Client: The target is the tRNA threonylcarbamoyladenosine biosynthesis protein TsaE from Gammaproteobacteria.

Target sequence: MTGPAVQLIDEAATVAHGRAFAKRLTAGQIVYLEGALGAGKTTWVKGLLSGLGYAGVVTSPTFTLVECYTLPQLTLCHFDLYRLQDPQELEMIGFRDYLSPTALCCIEWPQRGVGALPRADWVLEFRHHEQGGRTLCCSRQKV

Starting minibinder: SNKTLEELTGAERRFHARKRARIRRFLKMLYKVANEENRKEIERLLEILKNPDIQPQELKGVLHQYLQIFRRIKKQ

Structure prediction before any mutation:
Amino acid sequence: MTGPAVQLIDEAATVAHGRAFAKRLTAGQIVYLEGALGAGKTTWVKGLLSGLGYAGVVTSPTFTLVECYTLPQLTLCHFDLYRLQDPQELEMIGFRDYLSPTALCCIEWPQRGVGALPRADWVLEFRHHEQGGRTLCCSRQKV
Amino acid sequence: SNKTLEELTGAERRFHARKRARIRRFLKMLYKVANEENRKEIERLLEILKNPDIQPQELKGVLHQYLQIFRRIKKQ
């Protein structure tokens, strides 16, 4: 089910949306974050982590492929596949080991991993807005 | 992400051990098709991975080097 597009006028709005969205996610889910470079995907994950109660440093996984955050109720695993050169690299880093009933996986640039990723429970599409800011569409995927 | 091994929960330690074992297994597979220069690098990484108490940050560094070796072998 695709919700209406939401306008995110600035970085703070993107953070606030991610923070509020935490209530809609549960452990075991896969979230695809789609959109161009600079469209707010990582900023949104920072907001999400804040909404889940994480107070530490948030590090972008662009160069490390994955960064995980342990919280009382789940582990959030944040992937960025932008620099992935071959989907087989996901198997080599043990991607399937990050998939568990207690993990919430947020995956930036999921198209780089086609053929090696599970189906998403959520697809979030981030787009630049022609008048500035960003537009976000959230789609719940169903089996 | 900056946790030491002592800061990991039991579940996190088991996950850490599985990651170490997986990287060791894949490095042994890559060794069979690697050229001499890459084999020397693989041997160094395998030596580091003999320590089951490898720190998470150090394992992360090994993971990066392992991916670079794979990329080089793909281009051979």
């Amino acid at each position: 089910m695709t919700g209406p597009a939401v306008q995110l006028i600035d970085e703070a709005a993107t953070v606030a949306h991610g923070r509020a969205f935490a209530k809609r996610l549960t452990a075991g889910q896969i979230v695809y974050l789609e959109g161009a470079l600079g469209a707010g995907k990582t900023t949104w994950v920072k907001g999400l982590l804040s909404g889940l109660g994480y107070a530490g440093v948030v590090t972008s996984p662009t160069f490390t492929l994955v960064e995980c955050y342990t919280l009382p109720q789940l582990t959030l695993c944040h992937f960025d596949l932008y620099r992935l050169q071959d989907p087989q690299e996901l198997e080599m880093i043990g991607f399937r080991d990050y998939l568990s009933p207690t993990a919430l996986c947020c995956i930036e640039w999921p198209q780089r991993g086609v053929g090696a990723l599970p189906r998403a429970d959520w697809v979030l599409e981030f787009r630049h807005h022609e008048q500035g800011g960003r537009t976000l569409c959230c789609s719940r995927q169903k089996v | 992400s900056n946790k030491t091994l002592e800061e990991l929960t039991g579940a996190e330690r088991r996950f850490h051990a599985r990651k170490r074992a997986r990287i060791r297994r894949f490095l042994k597979m890559l060794y069979k098709v690697a050229n001499e220069e890459n084999r020397k690098e693989i041997e160094r990484l395998l030596e580091i991975l003999k320590n089951p108490d490898i720190q998470p940050q150090e394992l992360k560094g090994v993971l990066h080097q392992y991916l670079q070796i794979f990329r080089r072998i793909k281009k051979q």

Consultant: Every structure and binding effect here is a computed prediction, presumably a reasonable guess but never a measurement.

Client: The first step is E12T/F26Y. In the binder's first helix, E12 hydrogen-bonds to target T70, and F26 rests against target E91 and M92. What do these mutations do to the interaction?

Consultant: They loosen it in the model, and no reliable pose emerges. Threonine may be too short to reach T70, but either mutation could be responsible. The starting design remains the parent sequence.

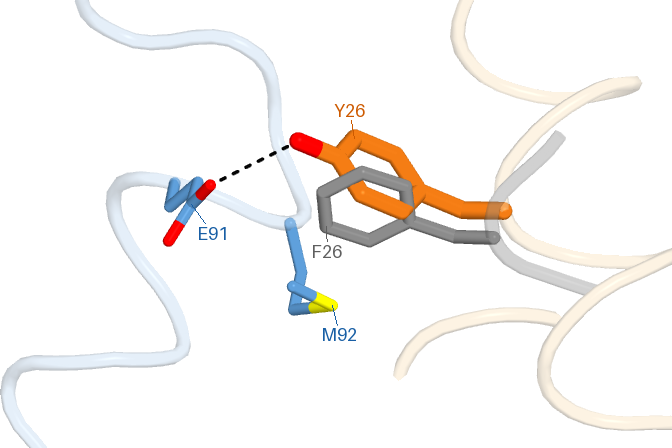
F26Y beside target E91 and M92, with the old side chain gray, the new one orange and target residues blue. In every panel, a dashed line is a polar contact in that particular model; some don't hold up in repeat predictions, and the text doesn't count them.

Client: Next is M29K/L30Y, in the same helix. M29 has no consistent contact, and L30 only grazes target M92. Does this variant bind more tightly than the parent sequence?

Consultant: Yes, it is predicted to bind much more tightly, and both mutations carry forward. Y30 hydrogen-bonds to target Q88, while K29 makes no lasting contact. Tyrosine's longer reach and hydroxyl are a plausible explanation, though the pair is not separated.

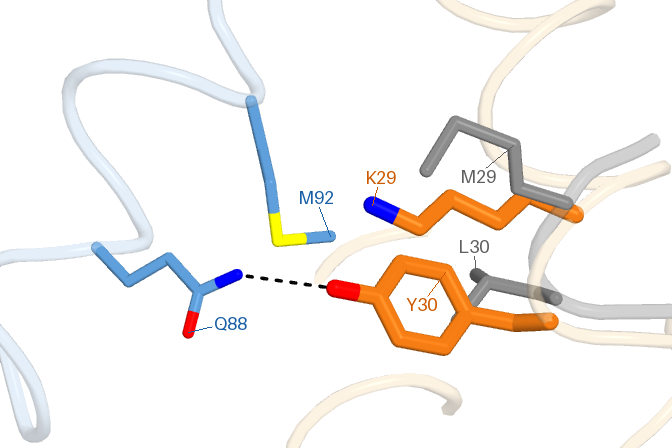
L30Y and M29K, shown with target Q88 and M92.

Client: R18 brushes target D97, and L67, in the binder's third helix, packs against target L65, E89 and I93. Is R18Q/L67F neutral for binding?

Consultant: No, it is predicted to be strongly detrimental, leaving no dependable pose. A rigid ring may not fit leucine's space, although the charge lost near D97 could also matter.

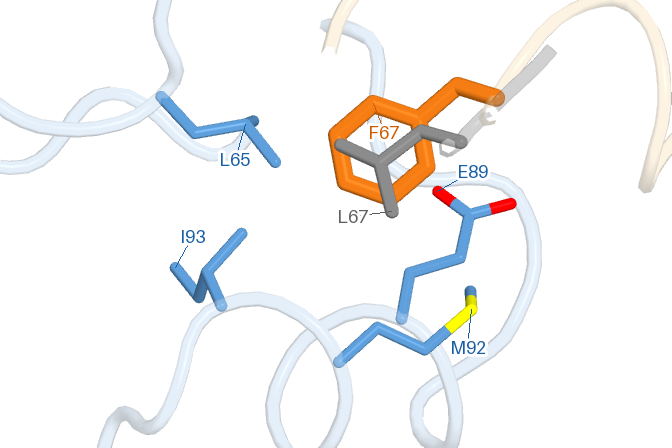
L67F among target L65, E89, M92 and I93.

Client: F26L/L67W changes the binder ring lying on target E91 and M92, and that same leucine by target L65, E89 and I93. Is it likely to gain or lose affinity?

Consultant: Likely to lose a great deal, with no convincing placement on the target. Tryptophan may crowd position 67, and leucine may cover less surface at 26. Their shares are unknown.

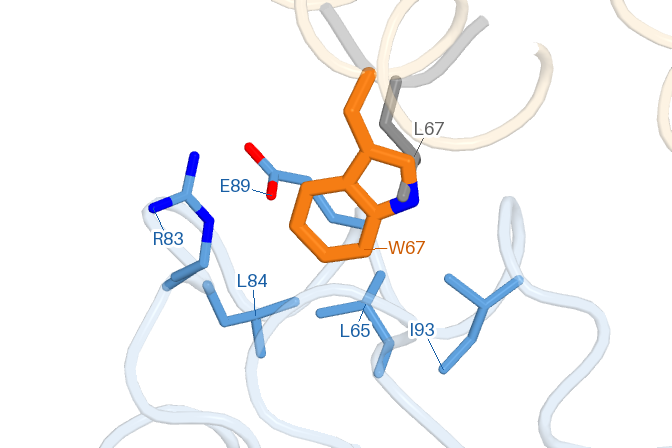
L67W with target L65, R83, L84, E89 and I93.

Client: Binder K3, in a loop, skims target T70, while F70 in the third helix lies against target Q88, E89 and M92. How does K3N/F70S look for binding?

Consultant: Poor; modelled binding deteriorates. N3 has no stable contact, and S70 keeps only M92. Binder Y30 picks up packing on M92 but loses its bond to Q88. Removing the broad ring probably leaves this patch underfilled, though K3N may contribute.

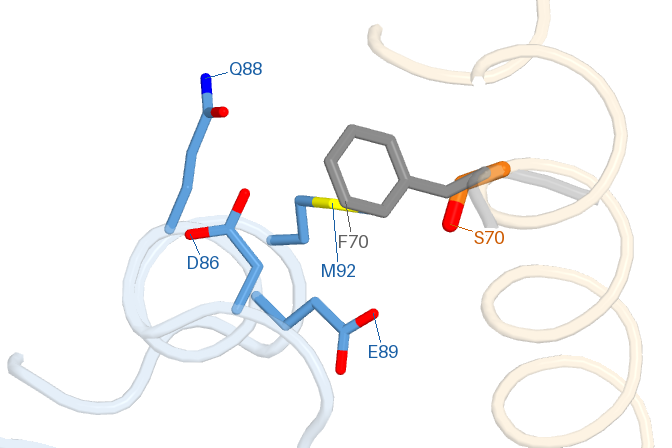
F70S near target D86, Q88, E89 and M92.

Client: Y66, in the third helix, packs against target M92 and hydrogen-bonds to its backbone. What does Y66R do to the interaction?

Consultant: It loosens it sharply in the prediction, and the pose becomes uncertain. A charged side chain is presumably a poor partner for the greasy methionine.

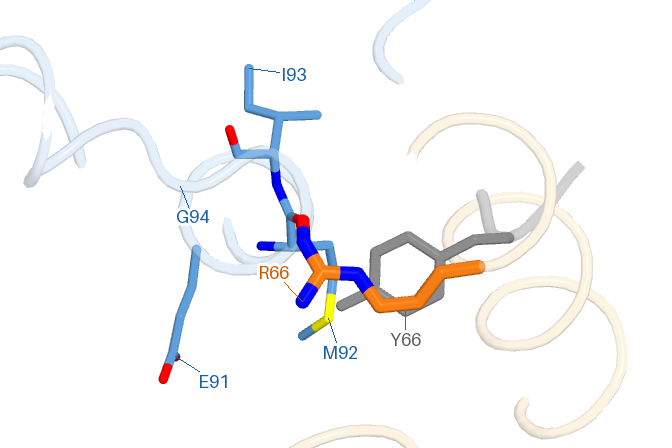
Y66R beside target E91, M92, I93 and G94.

Client: F26Y/K75L alters the binder ring on target E91 and M92, plus a third-helix lysine with no regular contact. Does it bind more tightly than the parent sequence?

Consultant: No, less tightly, according to the model. Y26 keeps the packing and adds a hydrogen bond to E91, binder R22 gains one to E91's backbone, and L75 remains unengaged. These contacts don't explain the loss. Both variants containing F26Y fare worse, but neither isolates it.

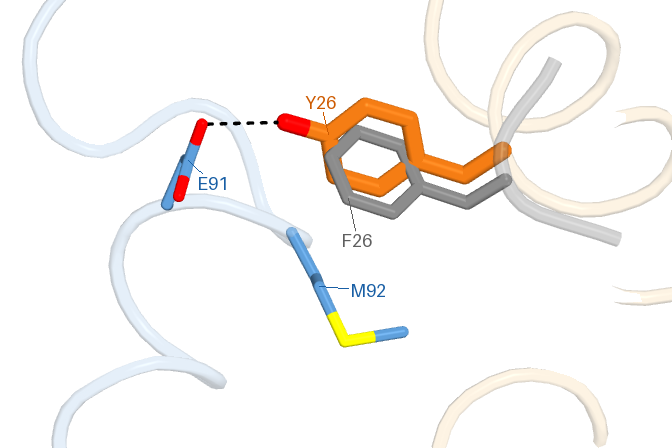
F26Y with target E91 and M92.

Client: In the first helix, R22 lies on target G94 and forms a salt bridge with target D97. In the third, L63 packs against target I93. Is R22V/L63W a neutral change?

Consultant: No, it is computed to be very detrimental, with no trustworthy pose. Valine cannot make the salt bridge, and tryptophan may be too bulky beside I93; either could suffice.

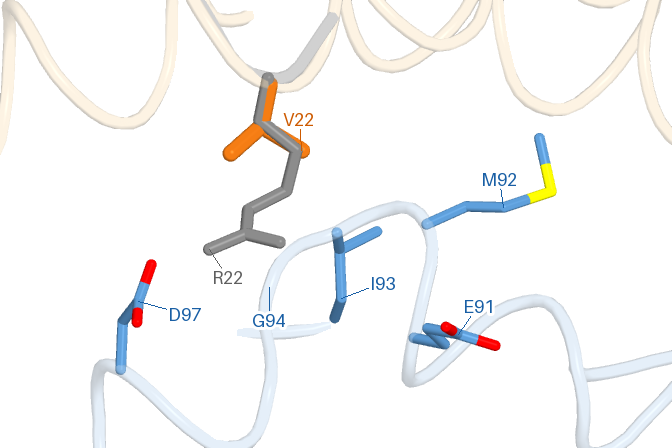
R22V, with the variant laid onto the earlier design's pose, near target E91, M92, I93, G94 and D97.

Client: R22D/K60Y replaces that arginine by target G94 and D97, along with binder K60, which touches target T64 and pairs with target E67. Would you expect affinity to rise or fall?

Consultant: I expect a steep fall, and the model settles on no pose. Two salt-bridging residues go at once, and aspartate would face the negative D97. This suggests that positive charge matters at one or both sites.

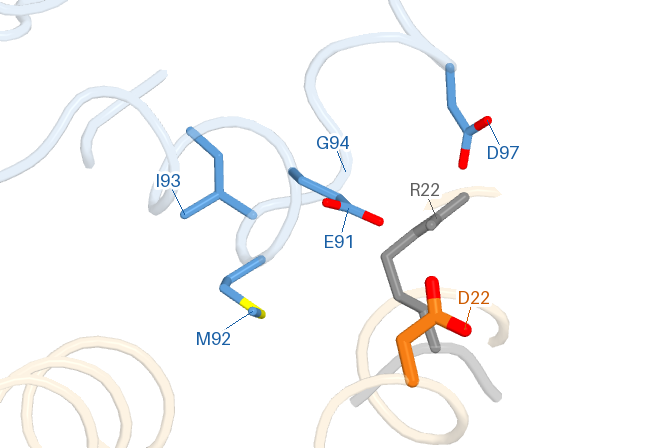
R22D with target E91, M92, I93, G94 and D97.

Client: R71, in the third helix, hydrogen-bonds to the backbone of target R83, packs against Q85 and forms a salt bridge with E89. How does R71Y look?

Consultant: Very poor; predicted binding deteriorates badly, and the placement is unreliable. Tyrosine probably cannot replace a group that supplies both positive charge and several hydrogen-bond donors.

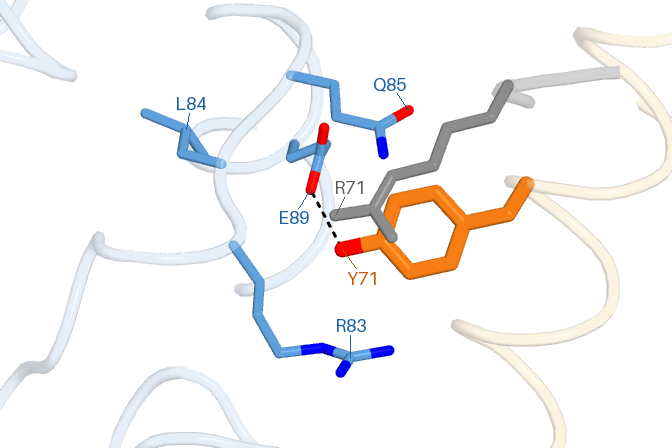
R71Y near target R83, L84, Q85 and E89.

Client: L67V shortens the binder leucine set against target L65, E89 and I93. What happens to the interaction?

Consultant: It is predicted to loosen. V67 only just reaches E89 and I93, and loses L65. Considering the earlier aromatic variants too, leucine seems about the size this site takes.

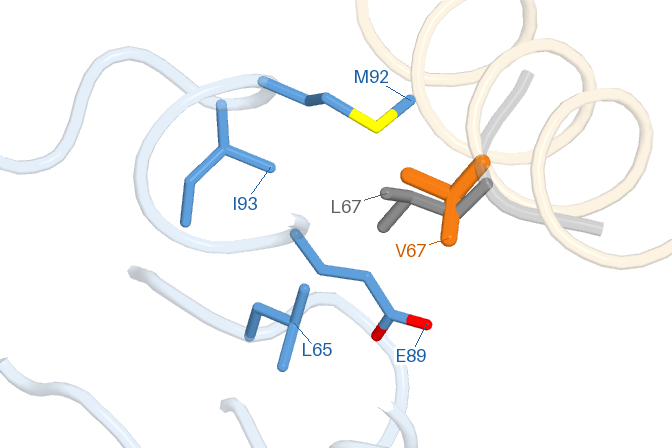
L67V among target L65, E89, M92 and I93.

Client: R18H/Y66L changes the binder arginine that brushes target D97 and the tyrosine that packs on target M92 and bonds to its backbone. Does it bind more tightly than the parent sequence?

Consultant: Yes, far more tightly in the model, so both mutations join the parent sequence. H18 has no persistent contact, and L66 packs against M92 without the hydrogen bond. Binder R22 now bonds to that backbone, while Y30 and L67 gain packing on M92, with L67 giving up I93. A compact hydrophobic residue may let its neighbors close around the methionine, but R18H could share the credit.

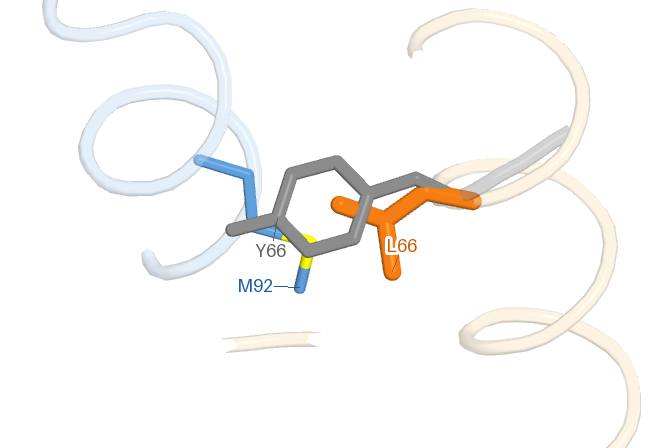
Y66L beside target M92.

Client: H64, in the binder's third helix, currently rests on target F63. Is H64M neutral?

Consultant: No, it is predicted to be beneficial, and it carries forward. M64 packs against target T64 instead, while binder K74 loses some packing on target D86 but keeps its salt bridge. Flexible, nonpolar methionine may fit this target loop more comfortably.

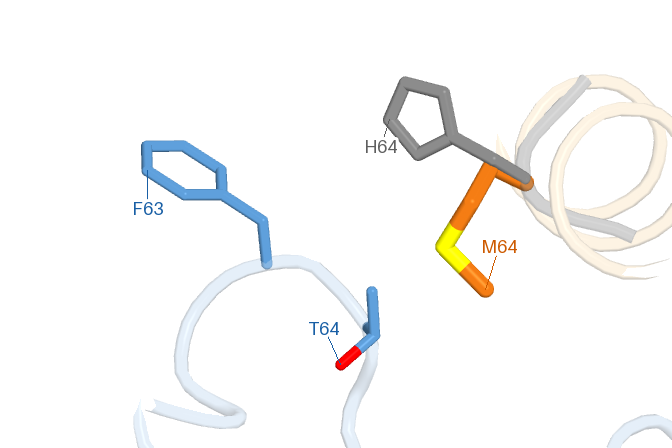
H64M with target F63 and T64.

Client: F15, in the first helix, packs against target D97 and Y98, and R71 engages target R83, Q85 and E89. Is F15Y/R71S likely to gain or lose affinity?

Consultant: Likely to lose heavily. Y15 keeps only D97, S71 scarcely reaches Q85, and binder E12 loses its hydrogen bond to target T70. Contacts erode on both helices, so neither mutation can take all the blame.

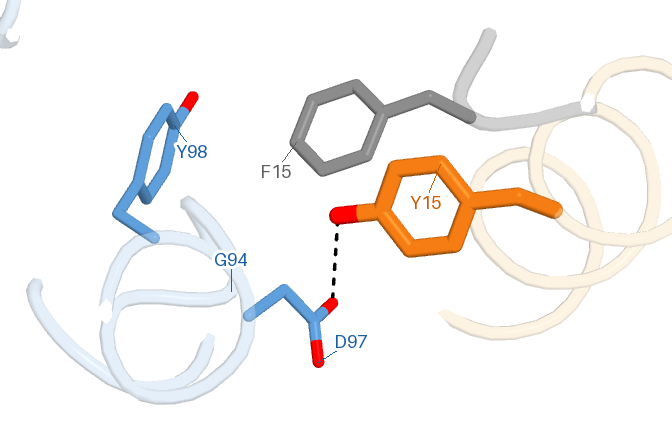
F15Y near target G94, D97 and Y98.

Client: How does R71K look, keeping a positive charge where the arginine meets target R83, Q85 and E89?

Consultant: Poor; computed binding declines. K71 retains the Q85 packing but neither the backbone bond nor the salt bridge. Charge alone seems insufficient without arginine's reach and forked tip.

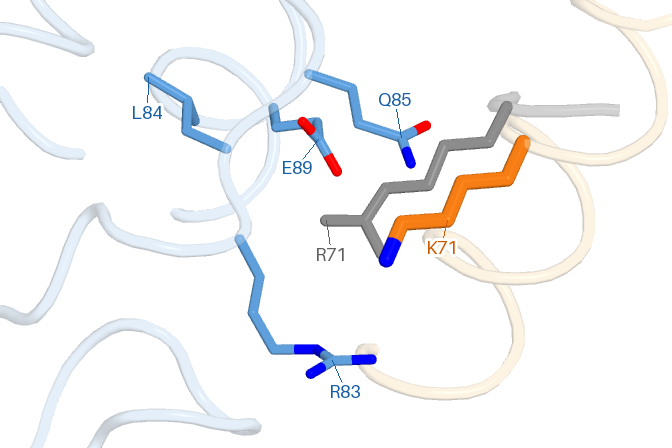
R71K with target R83, L84, Q85 and E89.

Client: L66F/R71Q changes the binder leucine on target M92 and the same arginine by target R83, Q85 and E89. What does it do to the interaction?

Consultant: The prediction is a looser interaction. F66 still packs against M92. Q71 touches Q85 and hydrogen-bonds to E89, but lacks the salt bridge and the R83 bond. That fits the other losses at position 71, though L66F may play a part.

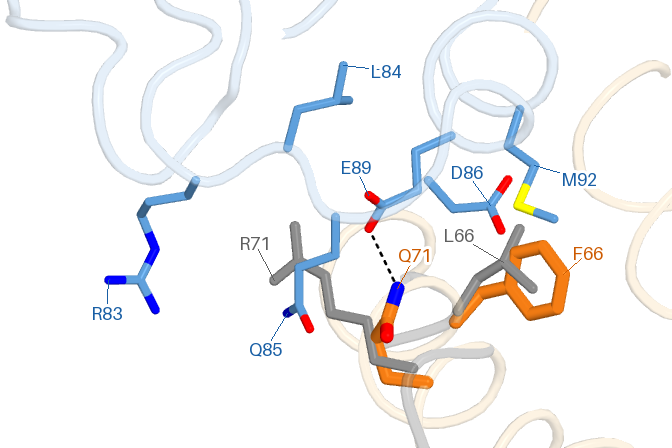
R71Q and L66F with target R83, L84, Q85, D86, E89 and M92.

Client: K74, in the third helix, forms a salt bridge with target D86. Does K74E bind more tightly than the parent sequence?

Consultant: No, much less tightly in the prediction. E74 puts a negative charge close to D86, presumably turning attraction into repulsion.

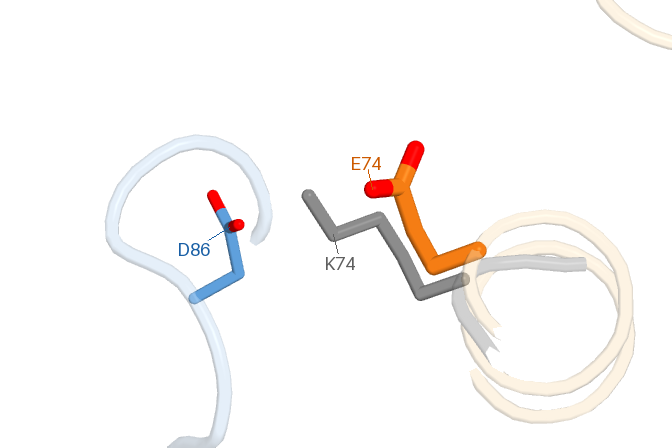
K74E beside target D86.

Client: Which design is best overall?

Consultant: The one carrying R18H/M29K/L30Y/H64M/Y66L. It is predicted to bind far better than the start, with a confidently modelled interface.

Final sequence: SNKTLEELTGAERRFHAHKRARIRRFLKKYYKVANEENRKEIERLLEILKNPDIQPQELKGVLMQLLQIFRRIKKQ

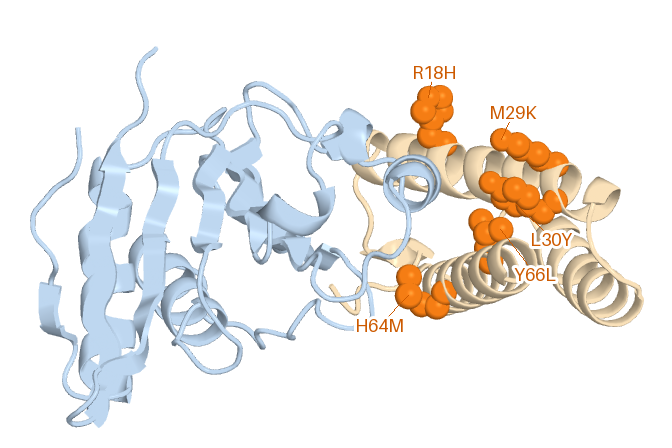
The whole final complex, with the target pale blue, the binder pale orange and side chains that differ from the start as orange spheres.

Client: What does this target want from a binder?

Consultant: The predictions favor a close hydrophobic fit around target M92, made by binder F26, Y30, L66, L67 and F70, with Y30 also bonding to target Q88. Nearby, binder L63 covers target I93 and M64 meets target T64. Binder F15 lies on target D97 and Y98, and E12 bonds to target T70.

Around this core, they favor positive side chains facing the target's acids: R22 to D97, K60 to E67, R71 to E89 and K74 to D86. The clearest single-mutation evidence supports arginine specifically at 71, lysine over glutamate at 74, leucine over valine at 67 and methionine over histidine at 64. Most other preferences rest on paired mutations and are less certain.

The predictions argue against arginine at 66, an acid facing D86, and any of the tried replacements for R71. More tentatively, avoid large rings at 63 and 67, a small residue at 70, tyrosine at 15 or 26, and giving up the positive charges at 22 and 60.